# Editing a minibinder against a replicative DNA helicase

The target is the replicative DNA helicase of Thalassobacillus, possibly a single domain of it. Its site combines a largely hydrophobic helical surface with loops offering backbone groups and acidic side chains.

Target sequence: MILNEEAEQAVLGAILLDDAVMEKSKLKGEYFHLQRHQKIFAAIAKVHQLGEPVTLVTVTTELGKDIDAVGGVGYLSQLAASIPTLETFEHQQRLVLEALRYRKQ

Starting binder, 75 residues: STRKELAKARAELAKEEKQLAKEKKKFLKKLAKGRESIGFMKDWDAMLEGILKIHSKADKIRKEIPKLEREIANA

This is the structural model for those sequences.
């Protein structure tokens, strides 16, 4: 599978809901296939690097003018609210990395 | 007593899952009505924090149930 959109959405939603999962993250923005997800993760990574909590407010502020291009705060909020459990973060991350591997064949 | 603990854990998980669905529905309703502003985003973050607390509680219970089930099976 060269794109796993659901896995990309799941990892982003988990981070937005609970930024403690960043401790388990091996992701980089370039690992996402969808451009809007690359932008969202880049903002997440920057906020995290600055030592600030990853929240709707901080990520939206960091996205700045890009917020409309990624689907607005509504999209970010839906990602965070749609997570059925946080226990699957590492599994979903593995699916993102697996899709990346297929794309590089 | 392990059987009693398992029954309690299952009942608590069902309660937390029902509350989680309720709070998510409430949040999505509020999101549909709100405008993108700092005030509304802070309210949405606060609601997500409440949802996170329920997630954490439910996930802890979900981890305990298989442990109790294994204890009963090995008894």
């Amino acid at each position: 599978m060269i794109l796993n959109e659901e896995a990309e959405q799941a990892v982003l939603g988990a981070i937005l809901l609970d930024d403690a999962v960043m401790e388990k993250s091996k992701l980089k923005g370039e690992y996402f296939h969808l451009q809007r997800h690359q932008k969202i993760f880049a903002a997440i990574a920057k906020v995290h690097q600055l030592g600030e909590p990853v929240t709707l407010v901080t990520v939206t502020t960091e996205l700045g003018k890009d917020i409309d291009a990624v689907g607005g705060v509504g999209y970010l909020s839906q990602l965070a609210a749609s997570i059925p459990t946080l226990e699957t973060f590492e599994h979903q991350q593995r699916l993102v990395l697996e899709a990346l591997r297929y794309r590089k064949q | 007593s392990t059987r009693k603990e398992l029954a309690k854990a299952r009942a608590e998980l069902a309660k937390e899952e029902k509350q989680l669905a309720k709070e998510k529905k409430k949040f999505l309703k509020k999101l549909a009505k709100g405008r993108e502003s700092i005030g509304f985003m802070k309210d949405w973050d606060a609601m997500l924090e409440g949802i996170l607390k329920i997630h954490s509680k439910a996930d802890k219970i979900r981890k305990e149930i298989p442990k109790l089930e294994r204890e009963i099976a090995n008894a």

All structures and outcomes here are computed predictions, untested by experiment. Each variant is compared with the incumbent, the best design so far. Residues belong to the binder unless marked as the target's.

## Lys24Val

What does valine do at position 24 in helix 1?

Prediction: Lys24Val is expected to reduce affinity greatly. Lysine lies against target Ala81 and hydrogen-bonds to the backbone of target Ala81 and Ile83. Valine's side chain cannot form these bonds, and the variant has no reliable placement.

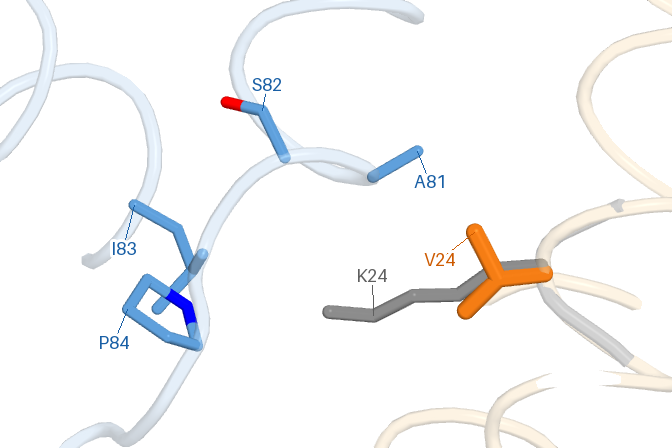
Lys24Val overlaid on the earlier pose, with the old side chain gray, the new orange, and target Ala81 to Pro84 blue. These views use one predicted model apiece and draw its polar contacts as dashes; only those that persist from model to model count as bonds in the text.

## Arg62Pro

How does proline fare at position 62 in helix 2?

Prediction: Arg62Pro is expected to reduce affinity sharply. Arginine only grazes target Pro84 and Thr85, yet the variant cannot be placed with confidence. Proline probably disrupts the helix.

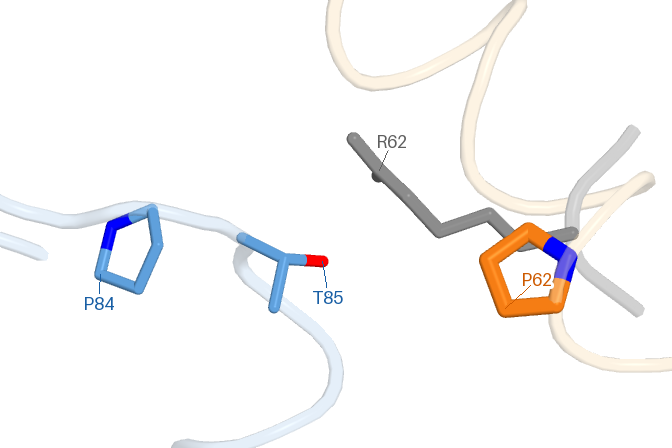
Arg62Pro beside target Pro84 and Thr85.

## Pro66Arg

What if arginine replaces Pro66 in helix 2?

Prediction: Pro66Arg is expected to enhance affinity greatly and is carried forward. Proline makes no lasting contact, whereas arginine forms a salt bridge with target Glu87 and may also steady the helix. Together these apparently outweigh His55's lost hydrogen bond to the backbone of target Ile83.

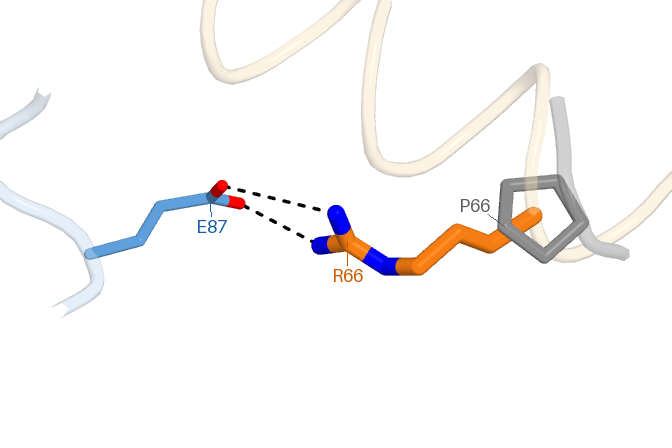
Pro66Arg beside target Glu87.

## Asp45Val

How does valine compare with Asp45 in helix 2?

Prediction: Much lower affinity is expected from Asp45Val. Aspartate rests against target Thr55 and Leu56 and accepts backbone hydrogen bonds from target Leu56 and Val57. Valine cannot accept them, which may explain why no dependable binding pose emerges.

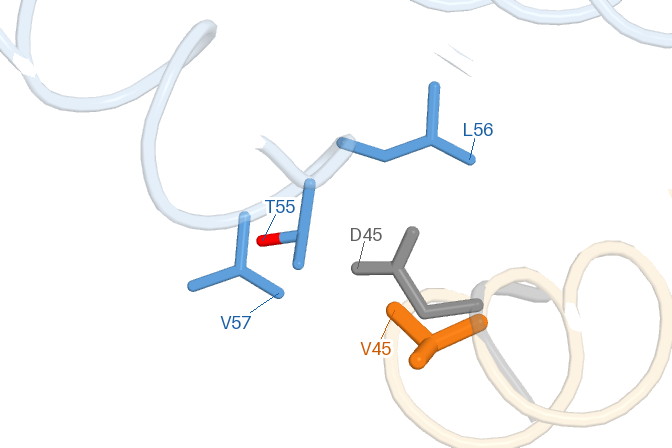
Asp45Val overlaid on the earlier pose, with target Thr55, Leu56 and Val57.

## Lys24Val with Arg66

What does Lys24Val do alongside Arg66?

Prediction: The edit is again expected to reduce affinity greatly. The binder's placement becomes uncertain, suggesting that the added salt bridge cannot replace lysine's bonds to target Ala81 and Ile83.

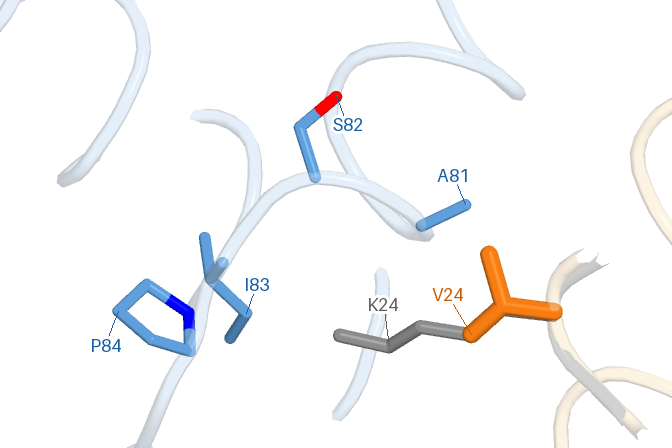
Lys24Val overlaid on the earlier pose, with target Ala81 to Pro84.

## Leu31Ala

What follows from shortening Leu31 in helix 1 to alanine?

Prediction: Leu31Ala is expected to enhance affinity, making this variant the incumbent. Leucine lies against target Gly74 and Ser77, while alanine only brushes target Val73 and Ser77. Phe27, Leu28 and Met41 gain contacts with target Leu56, Ser77 and Val57 respectively, though Met41 leaves target Val73 and Asp45 stops packing against target Thr55. A smaller residue may let its neighbours settle better.

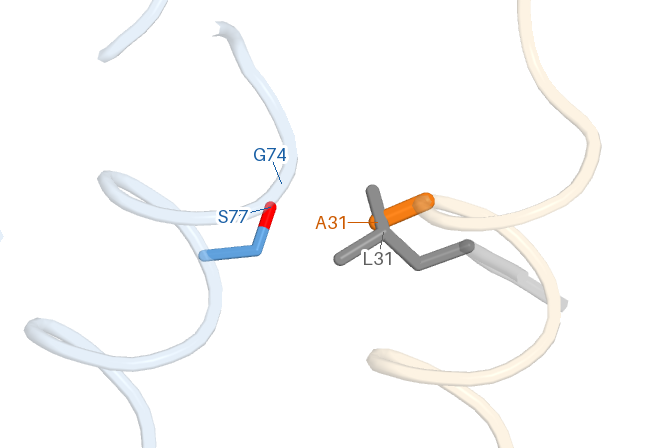
Leu31Ala beside target Gly74 and Ser77.

## Arg35Gly

What happens when loop residue Arg35 becomes glycine?

Prediction: Arg35Gly is expected to leave affinity about the same, so the incumbent stays. Arginine has no stable contact, and glycine scarcely reaches target Val73. Nearby packing rearranges, mostly around target Leu56, with gains and losses that seem to cancel.

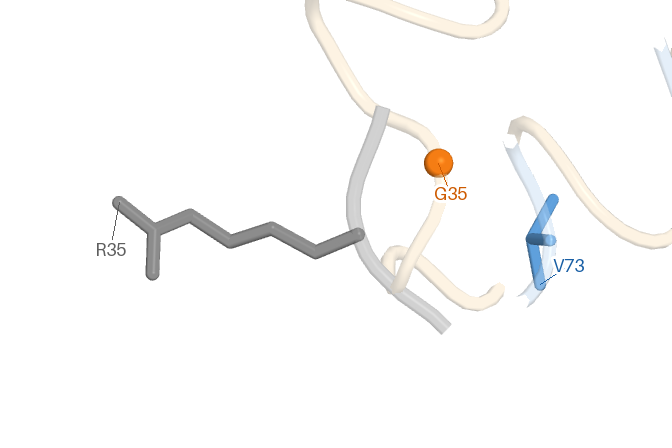
Arg35Gly near target Val73, with the old binder overlaid on the new pose.

## Leu52Trp

How does tryptophan fare at position 52 in helix 2?

Prediction: A large reduction in affinity is expected for Leu52Trp. Leucine touches target Leu17 and Asp18, and tryptophan keeps only the former. His55 also loses target Ile83, and Asp59 its hydrogen bond to target Thr85, so the bulky ring may displace this stretch of helix.

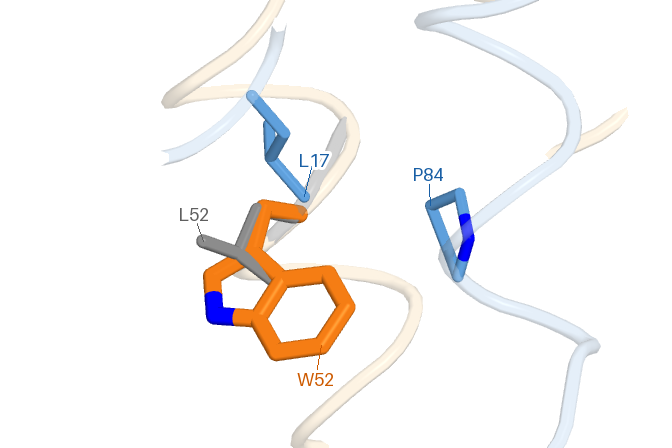
Leu52Trp near target Leu17 and Pro84, with the old binder overlaid on the new pose.

## Lys24Val with Ala31 and Arg66

What does Lys24Val do once Ala31 is present too?

Prediction: Affinity is expected to fall steeply here as well. Without lysine's bonds to the backbone of target Ala81 and Ile83, the variant again lacks a trustworthy pose.

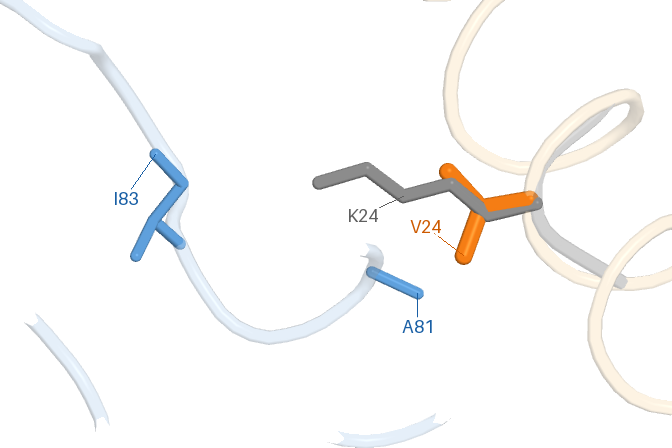
Lys24Val overlaid on the earlier pose, with target Ala81 and Ile83.

## Asp59Ile

What if isoleucine replaces Asp59 in helix 2?

Prediction: Asp59Ile is expected to reduce affinity greatly. Aspartate hydrogen-bonds to target Thr85 and the backbone of target Leu86, despite sitting near the like charge of target Glu87. Isoleucine merely touches that glutamate. The bonds seem to matter more than the repulsion.

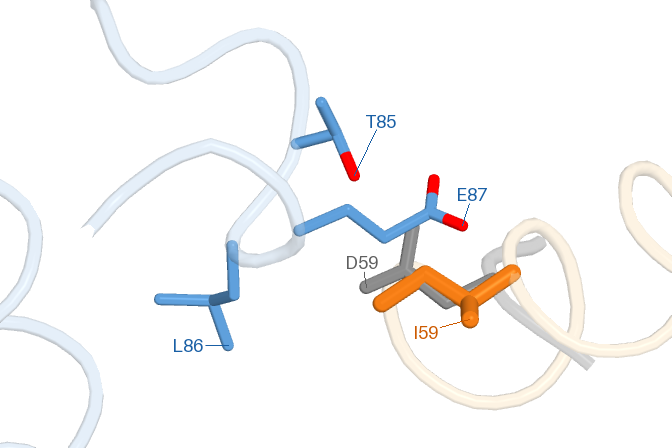
Asp59Ile beside target Thr85, Leu86 and Glu87.

## Asp59Trp

How does tryptophan do at the same position?

Prediction: Asp59Trp is likewise expected to reduce affinity sharply. The ring contacts target Glu87 but reproduces neither hydrogen bond. Contacts gained elsewhere, around target Val73 and Thr55, come with losses at target Ser77 and Ile83.

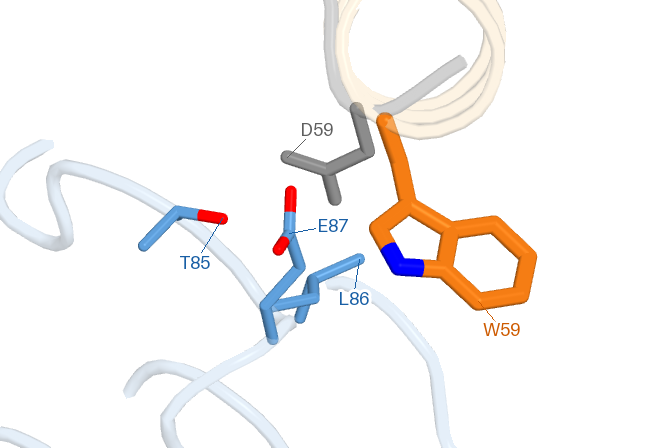
Asp59Trp beside target Thr85, Leu86 and Glu87.

## Met41Leu

What comes of exchanging Met41 in helix 2 for leucine?

Prediction: Enhanced affinity is expected, and Met41Leu is kept. Leucine retains methionine's contacts with target Val57 and Thr60 and adds target Val73, whose backbone gains a hydrogen bond from Glu36. The branched, less flexible side chain may fit this hydrophobic patch better, although Trp44 loses contacts with target Leu56 and Ser77.

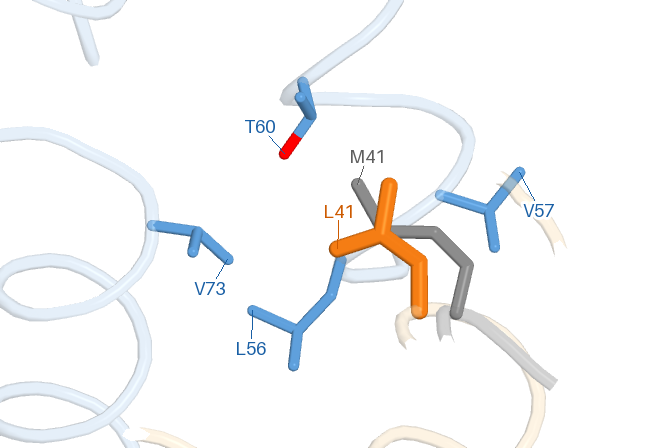
Met41Leu among target Leu56, Val57, Thr60 and Val73.

## Ala31His

What does histidine do at position 31?

Prediction: Ala31His is expected to reduce affinity. Alanine hardly meets target Ser77, while histidine contacts target Val73 and Gly74 and hydrogen-bonds to the latter's backbone. However, Leu28 loses target Ser77 and Glu36 loses target Val73. As with leucine, bulk here seems to cost the neighbours their contacts.

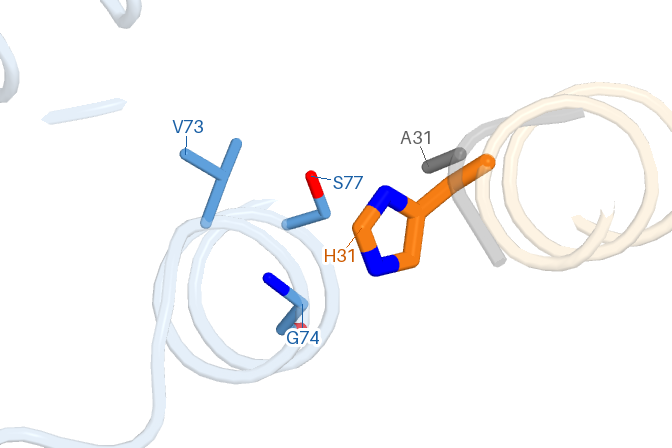
Ala31His beside target Val73, Gly74 and Ser77.

## Asp45Phe

How does phenylalanine compare with Asp45?

Prediction: Asp45Phe is expected to reduce affinity greatly. The ring touches only target Thr55, giving up aspartate's hydrogen bonds to that residue and to the backbone of target Leu56 and Val57. Like valine, it probably suffers from lacking a hydrogen-bond acceptor.

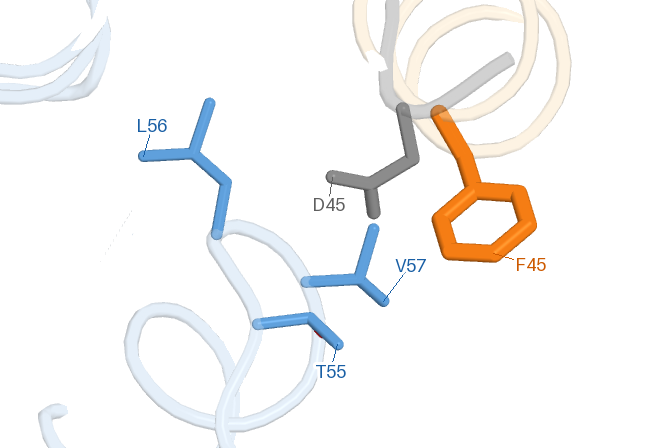
Asp45Phe beside target Thr55, Leu56 and Val57.

## Trp44Leu

What if Trp44 in helix 2 becomes leucine?

Prediction: Trp44Leu is expected to enhance affinity and joins the incumbent. Its contact moves from target Val73 to target Leu56, while Glu36 loses its bond to the backbone of target Val73. A compact aliphatic side chain may fit more easily, though the contacts alone do not explain the gain.

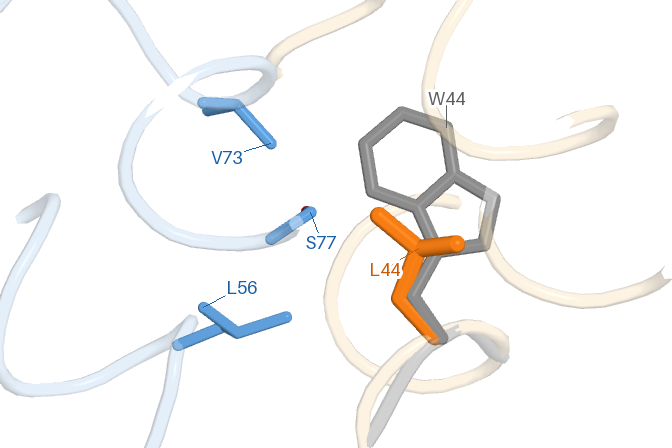
Trp44Leu among target Leu56, Val73 and Ser77.

## Leu48Val

How does valine fare at position 48 in helix 2?

Prediction: Little change in affinity is expected, and Leu48Val is not kept. Leucine meets target Leu56 and Ala80, whereas valine meets target Leu17, apparently an even hydrophobic trade.

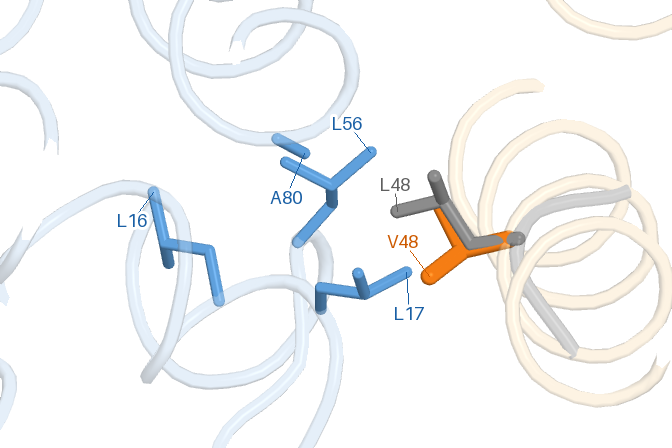
Leu48Val among target Leu16, Leu17, Leu56 and Ala80.

## Ile38Val

What follows from trimming Ile38 in helix 2 to valine?

Prediction: Ile38Val is expected to leave affinity much as it is, so the incumbent stands. Isoleucine skims target Val57 and Thr61, and valine only the former, suggesting a peripheral position. Asp59 gains a bond to the backbone of target Leu86 without evident benefit.

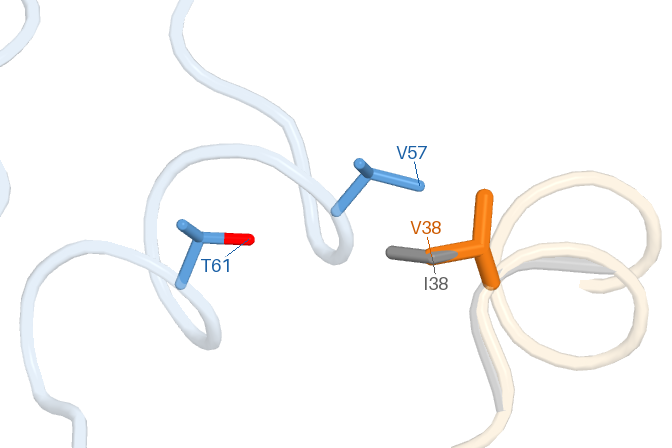
Ile38Val beside target Val57 and Thr61.

## His55Trp

What happens when tryptophan replaces His55 in helix 2?

Prediction: His55Trp is expected to reduce affinity sharply. Histidine nestles against target Leu17, Ile83 and Pro84, while tryptophan meets target Ile83, Thr85 and Leu86. Asp59 loses its hydrogen bond to target Thr85, perhaps through crowding, and Leu28 and Glu36 lose contacts too.

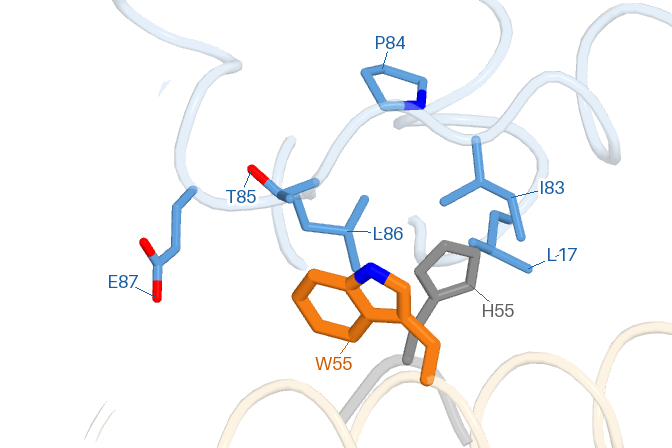
His55Trp beside target Leu17 and Ile83 to Glu87.

## What this target wants from a binder

The best design carries Leu31Ala, Met41Leu, Trp44Leu and Pro66Arg. Its interface is modelled with confidence, and its predicted affinity is far above the starting binder's.

Final sequence: STRKELAKARAELAKEEKQLAKEKKKFLKKAAKGRESIGFLKDLDAMLEGILKIHSKADKIRKEIRKLEREIANA

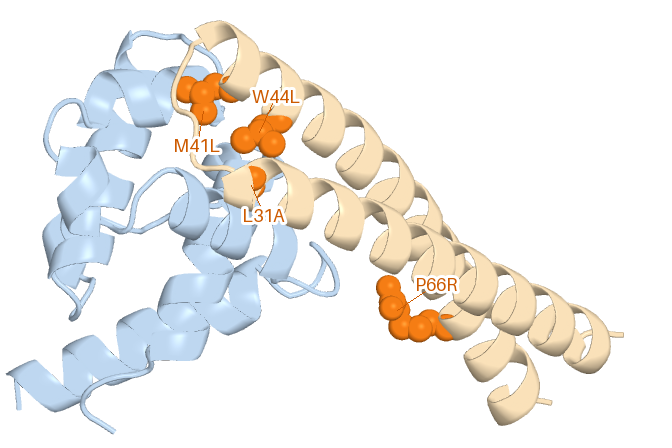
The final complex, with the target pale blue, the binder pale orange, and side chains that differ from the start as orange spheres.

The predictions favor a hydrophobic centre held by polar anchors. Lys24 donates hydrogen bonds to the target backbone at Ala81 and Ile83, and Asp45 accepts them at target Leu56 and Val57. Asp59 bonds to target Thr85, and Arg66 pairs with target Glu87.

Among these anchors, Phe27 and Leu28 cover target Ser77 and Ala81. Leucine is favored at binder positions 41, 44 and 52, histidine at 55, and a small residue at 31. Positions 35, 38 and 48 tolerate the substitutions tried.

The predictions disfavor hydrophobic replacements at binder positions 24, 45 and 59, tryptophan at 52 or 55, and proline at 62 or 66 in helix 2.